Client: An isoleucine on a strand of this Chlorovirus transcription factor lies where my nanobody's CDR1 and CDR3 loops meet.

The target is: MSLVEKLEEELSLAQERVRSIKNEIDIIRAECPHKNTYKERDYDCHSARWLHICDDCGLISTQAYRAQHAAN

The starting binder is: QVQLQESGGGLVQAGGSLRLSCAASGSDISGDLVDWDRQAPGKQRELVATIDYLGNAEYADSVKGRFTISRDNAKNTVYLQMNSLKPEDTAVYYCNALRALPGRRLERYWGQGTQVTVSS

Folding the sequences together gives this model.
Amino acid sequence: MSLVEKLEEELSLAQERVRSIKNEIDIIRAECPHKNTYKERDYDCHSARWLHICDDCGLISTQAYRAQHAAN
Amino acid sequence: QVQLQESGGGLVQAGGSLRLSCAASGSDISGDLVDWDRQAPGKQRELVATIDYLGNAEYADSVKGRFTISRDNAKNTVYLQMNSLKPEDTAVYYCNALRALPGRRLERYWGQGTQVTVSS
């Protein structure tokens, strides 16, 4: 196996690992209950607005969080 | 470390349409709040549209009903569909992504901008 062929194989495995990690992150975010959130004023934008940030998963919304997994 | 690149700008006649793209590289922006801003010559930069990670969208009054922001997380890209364009929409359009970092720090990343020119 040539050096290029070895490196191409290593690249493929790395891309698979990146995809796997992204999938794990997506699952954590989709299932996050957003129990620990805070509100911040957006000072870096000319349009003053409130941002709602989840300490548990790092996601930012312009709307207050709701329980995403609340039982009906 | 995220790089944002706008594309899709150009010259269009009034009443026409353009679709802007904000493609991200170096990092995944699916969890970021993404804005489109615009700045016309001699004017302050203004917020045009916002989309959060849930797809909740907000718009400036001047573009409501004409512009639509959307995101395609599989392509790491956010779009601005601009319909019924007016000369007043002439500006450089910028996207930016806002993310939360450890320590409750917010970090904002800007693209280089794309020119939109609407002729009468």

Consultant: The structures and binding outcomes here are all computed, not measured. Numbering runs sequentially along each chain, without an antibody scheme.

Client: True or false: Tyr53Ile in CDR2 would boost the binder's affinity.

Consultant: False; predicted affinity stays level. Isoleucine keeps the target's Leu59 and reaches Arg29, but gives up Tyr65 and a hydrogen bond to His34. The starting design remains the baseline.

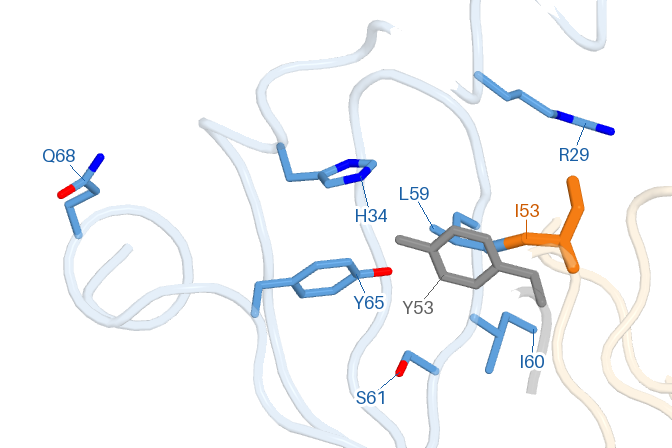
Tyr53Ile, old side chain gray and new orange, with target residues including Arg29, His34 and Leu59 in blue. The close-ups each come from a single predicted structure, whose polar contacts are dashed; a bond that most other predictions lack is treated as absent in the text.

Client: Could Ala100Ser in CDR3 cost the binder some grip?

Consultant: No, the modelled grip stays as before. Either small residue rests against the target's Gly58 and Ile60, and the hydroxyl finds no hydrogen bond there. Binder Leu98 picks up target Leu51, without evident benefit.

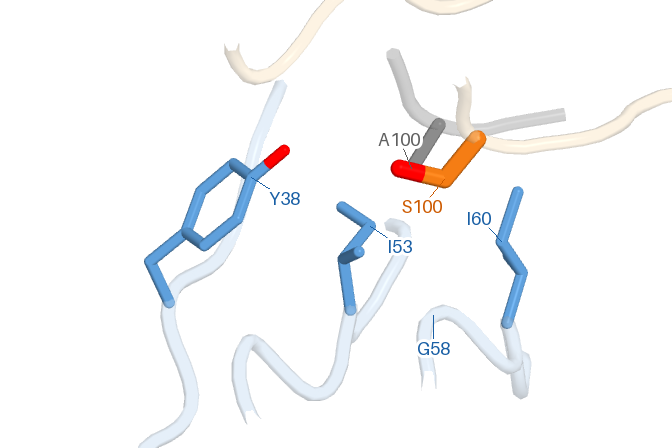
Ala100Ser beside target Gly58 and Ile60.

Client: Is Ser30Arg in CDR1 harmful or helpful?

Consultant: Neither, the predictions suggest. Serine only grazes Asp26 on the target's helix, whereas arginine forms a salt bridge with it. The cost of immobilizing a long side chain may offset that attraction.

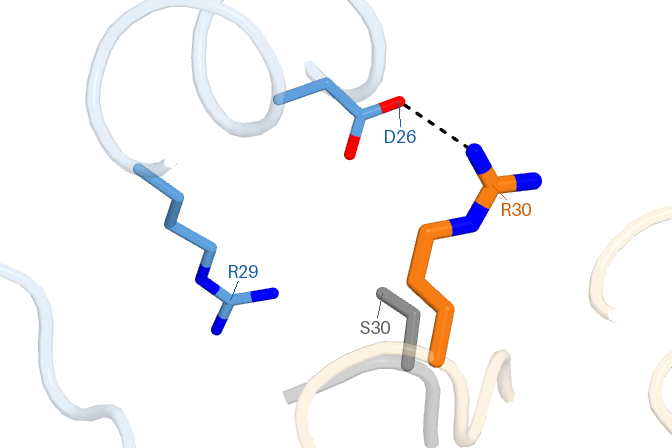
Ser30Arg with target Asp26 and Arg29.

Client: If you tried Tyr53Phe, what would you anticipate for binding?

Consultant: A predicted improvement, making this the baseline. Removing the hydroxyl loses the hydrogen bond to target His34, and the Tyr65 contact goes too, while Leu59 packing remains. Those contacts don't explain the gain. Since isoleucine brings no benefit, the site may prefer a nonpolar aromatic ring.

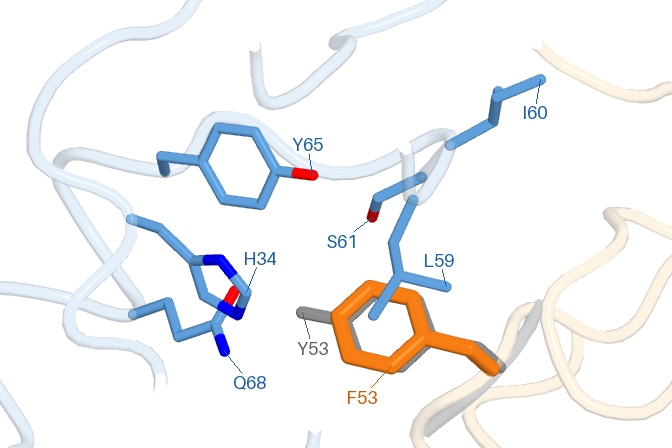
Tyr53Phe near target His34, Leu59 and Tyr65.

Client: Tell me what Ala100Pro does to affinity.

Consultant: It leaves computed affinity unchanged. Proline meets the same target Gly58 and Ile60 as alanine and serine, so this spot seems to accept various compact residues.

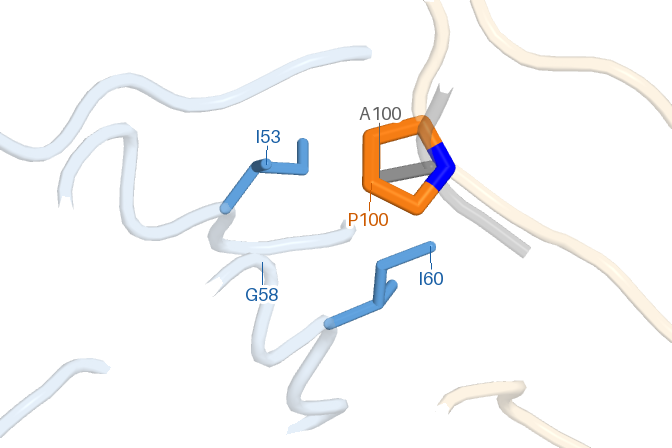
Ala100Pro with target Ile53, Gly58 and Ile60.

Client: True or false: Leu54Tyr in CDR2 would strengthen binding.

Consultant: True, predicted affinity goes up. Leucine hardly reaches the target's Gln68. Tyrosine lies against Leu59 and hydrogen-bonds to His34 and the backbone of Arg29, while the binder's neighboring Phe53 gains contact with target Asp26. A ring with a polar tip plausibly suits this mix of hydrophobic surface and polar partners. The change joins Tyr53Phe in the baseline.

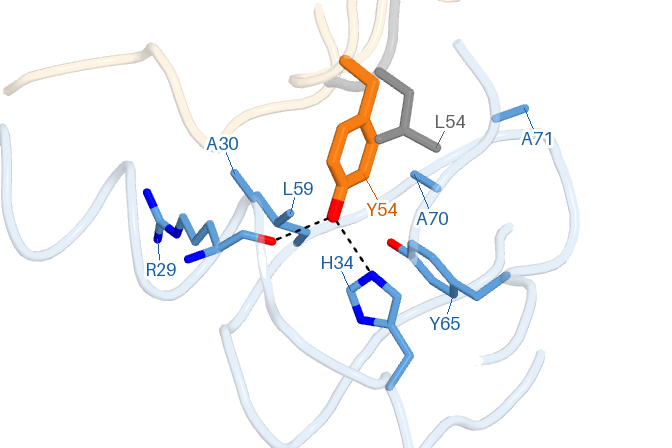
Leu54Tyr among target Arg29, His34 and Leu59.

Client: Could Thr50Asp in CDR2 loosen the binder's hold?

Consultant: No, the expected hold is about the same. Threonine's hydrogen bond to target Arg49 becomes a salt bridge, and aspartate also hydrogen-bonds to Thr62. Stripping water from the new charge may cancel the benefit.

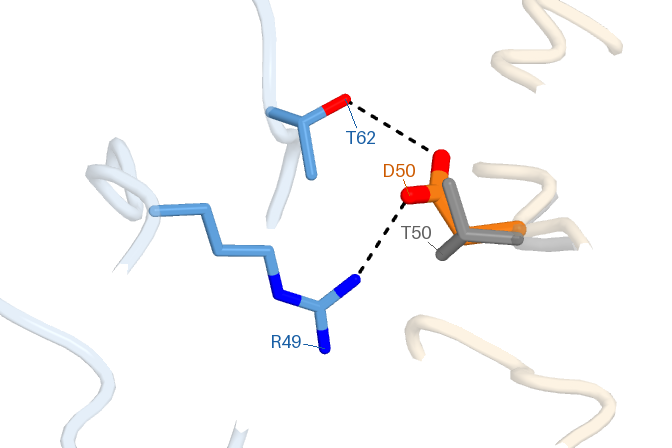
Thr50Asp with target Arg49 and Thr62.

Client: Is Leu106Arg in CDR3 helpful or harmful?

Consultant: Apparently neither, as modelled. In this baseline, leucine merely skims the target's strands. Arginine lies against Leu51 and Ile60 and forms a salt bridge with Glu40, but again an added charge pair earns nothing.

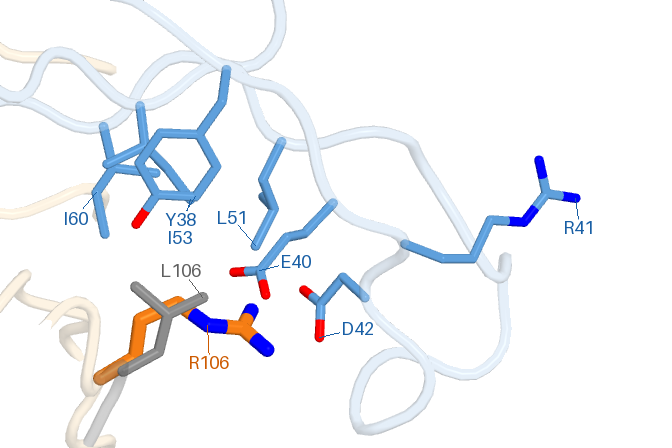
Leu106Arg near target Glu40, Leu51 and Ile60.

Client: What outcome would you anticipate from Tyr54Asp?

Consultant: A decline in predicted binding, so tyrosine stays. Aspartate makes no lasting contact, giving up the target's Arg29, His34 and Leu59, probably because it is too short and too polar. The binder's Phe53 also shifts from target Asp26 and Arg29 to Ile60 and Tyr65. Binder Asn56 loses target Gln63, and binder Asp28 approaches the like-charged Asp26.

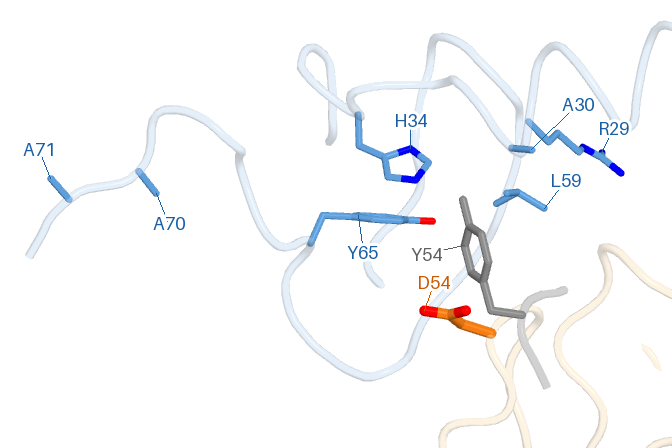
Tyr54Asp with target Arg29, His34 and Leu59.

Client: Tell me how Leu106Phe affects affinity.

Consultant: Predicted affinity is unchanged. The ring settles against the target's Glu40, Ile53 and Ile60, which leucine only brushes, and binder Asp35 is no longer close to the like-charged target Asp42. As with arginine, fuller contact here brings no clear advantage.

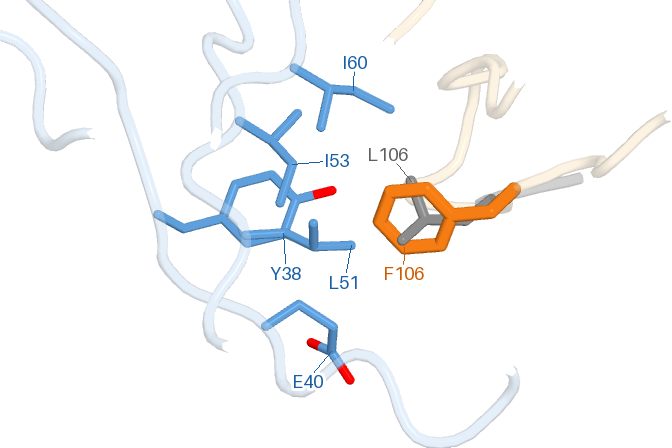
Leu106Phe beside target Glu40, Ile53 and Ile60.

Client: True or false: Asn56Val in CDR2 would raise affinity.

Consultant: False; computed affinity holds steady. Valine retains little of asparagine's contact with target Gln63, and binder Asp52 stops packing against target Ser61. A new hydrogen bond from binder Glu58 to Gln63 may compensate.

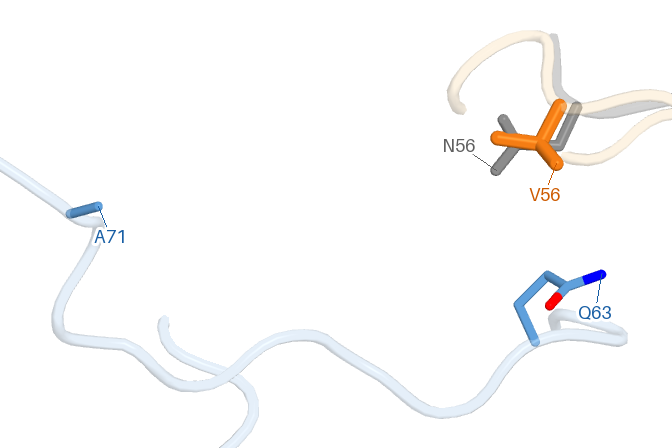
Asn56Val with target Gln63 and Ala71.

Client: Could Asp52Asn in CDR2 weaken the grip?

Consultant: No, the predicted grip is much as before. Aspartate hydrogen-bonds to the target's Ser61, whereas asparagine only grazes Ser61 and Ile60. Binder Asn56 also loses target Gln63. Neither the charge nor that hydrogen bond appears essential.

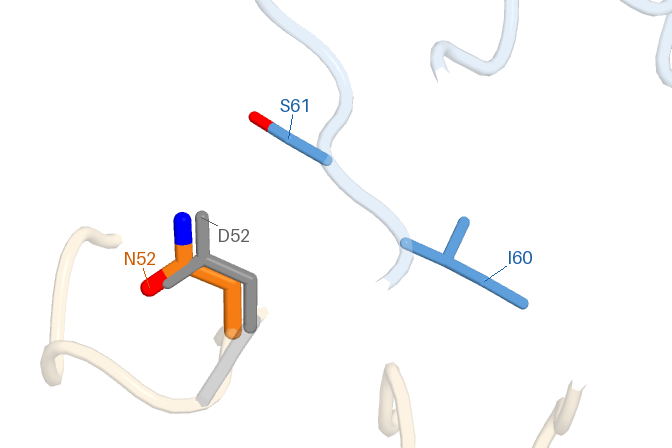
Asp52Asn near target Ile60 and Ser61.

Client: Does Asp52Glu harm or help?

Consultant: Neither, going by the prediction. The longer acid preserves the packing and hydrogen bond with target Ser61, although binder Asn56 again parts from target Gln63. There seems to be room for the extra length.

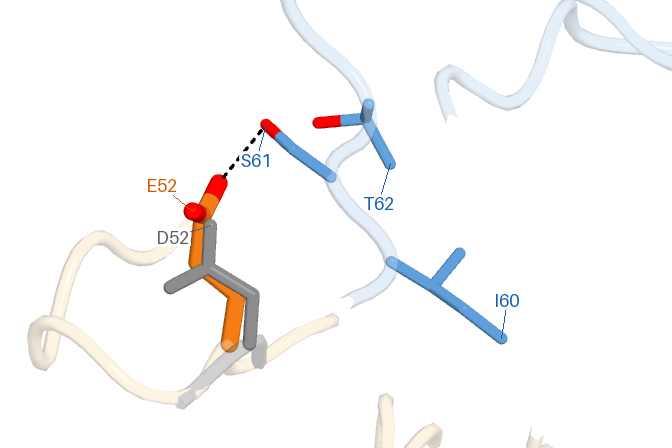
Asp52Glu with target Ile60, Ser61 and Thr62.

Client: If you tried Leu33Tyr in CDR1, what would you expect?

Consultant: Weaker modelled binding, so leucine stays. Tyrosine keeps leucine's contacts with the target's Ile60 and Thr62, adds Ser61 and hydrogen-bonds to Thr62, while binder Ala100 gains target Gly58. However, binder Thr50 loses its hydrogen bond to target Arg49, and binder Asp52 loses its hold on Ser61. The bulky ring probably makes its contacts at its neighbors' expense.

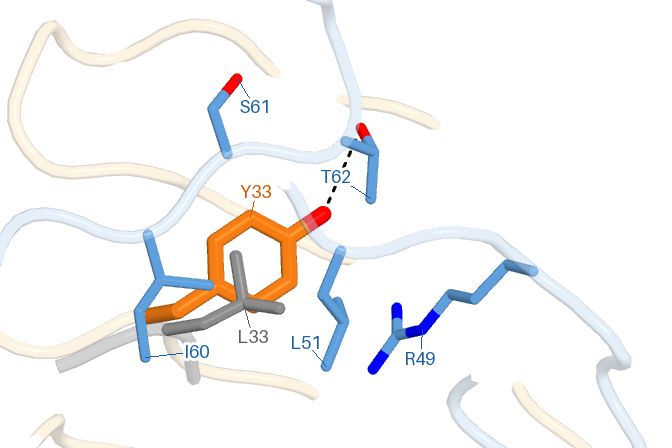
Leu33Tyr among target Arg49, Ile60, Ser61 and Thr62.

Client: Tell me what Asn56Tyr does to binding.

Consultant: It leaves predicted binding where it is. Tyrosine touches target Gln63 as asparagine does and adds a hydrogen bond to it. With valine also neutral, this position looks permissive.

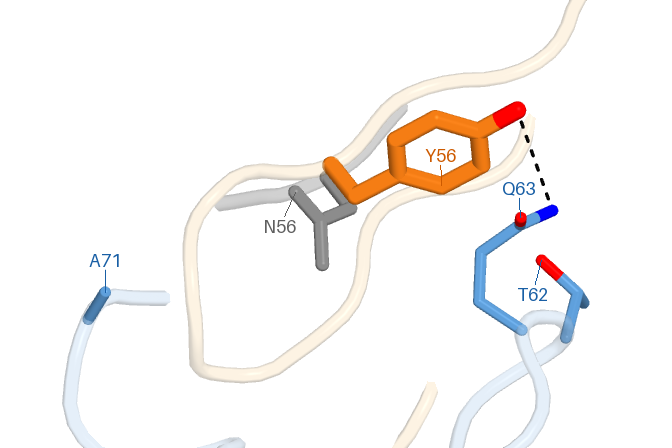
Asn56Tyr beside target Thr62 and Gln63.

Client: True or false: Leu98Trp in CDR3 would boost affinity.

Consultant: False; expected affinity stays level. Tryptophan keeps the target's Leu51 but trades Ile60 for Asp42. That aspartate loses both its salt bridge with binder Arg108 and its unfavorable closeness to binder Asp35, so the effects may balance.

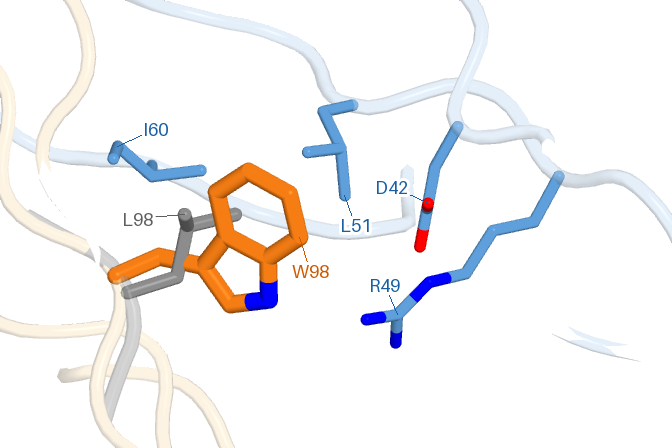
Leu98Trp with target Asp42, Leu51 and Ile60.

Client: Which design comes out best overall?

Consultant: Tyr53Phe + Leu54Tyr, with no other change carried forward. It is predicted to bind far better than the start, though confidence in its modelled interface is only moderate.

Its sequence is: QVQLQESGGGLVQAGGSLRLSCAASGSDISGDLVDWDRQAPGKQRELVATIDFYGNAEYADSVKGRFTISRDNAKNTVYLQMNSLKPEDTAVYYCNALRALPGRRLERYWGQGTQVTVSS

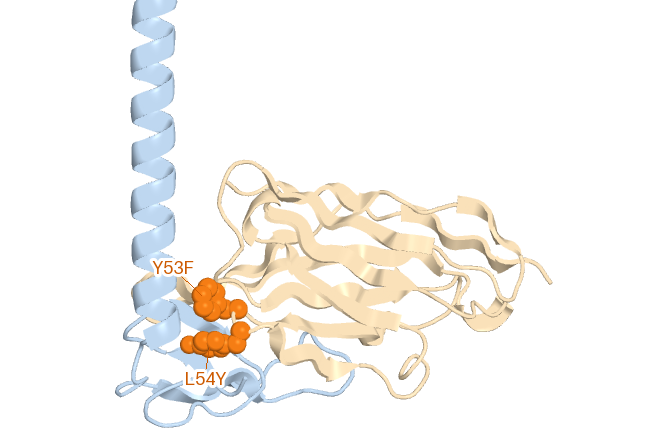
The final complex, target pale blue and binder pale orange, with the Tyr53Phe + Leu54Tyr side chains as orange spheres.

Client: So what does this target want from a binder?

Consultant: The predictions favor neighboring aromatic rings in CDR2. At binder position 53, phenylalanine lies against the target's Leu59 and helix residues Asp26, Arg29 and Ala30. At 54, tyrosine shares Leu59 and hydrogen-bonds to His34 and the Arg29 backbone.

The binder's Leu33, Leu98 and Ala100 cover target Ile60 with hydrophobic side chains, with leucine preferred over tyrosine at 33. Around them, binder Asp35 pairs with target Arg49, binder Arg104 with target Asp55, and binder Arg108 with target Asp42 and Asp44, though no change tests those binder residues directly.

Binder positions 30, 50, 52, 56, 98, 100 and 106 tolerate the changes discussed, but extra salt bridges or bulk there bring no predicted gain. The predictions argue against a short acid at 54, which forfeits the ring's contacts, and against a large ring at 33, which appears to disturb nearby hydrogen bonds.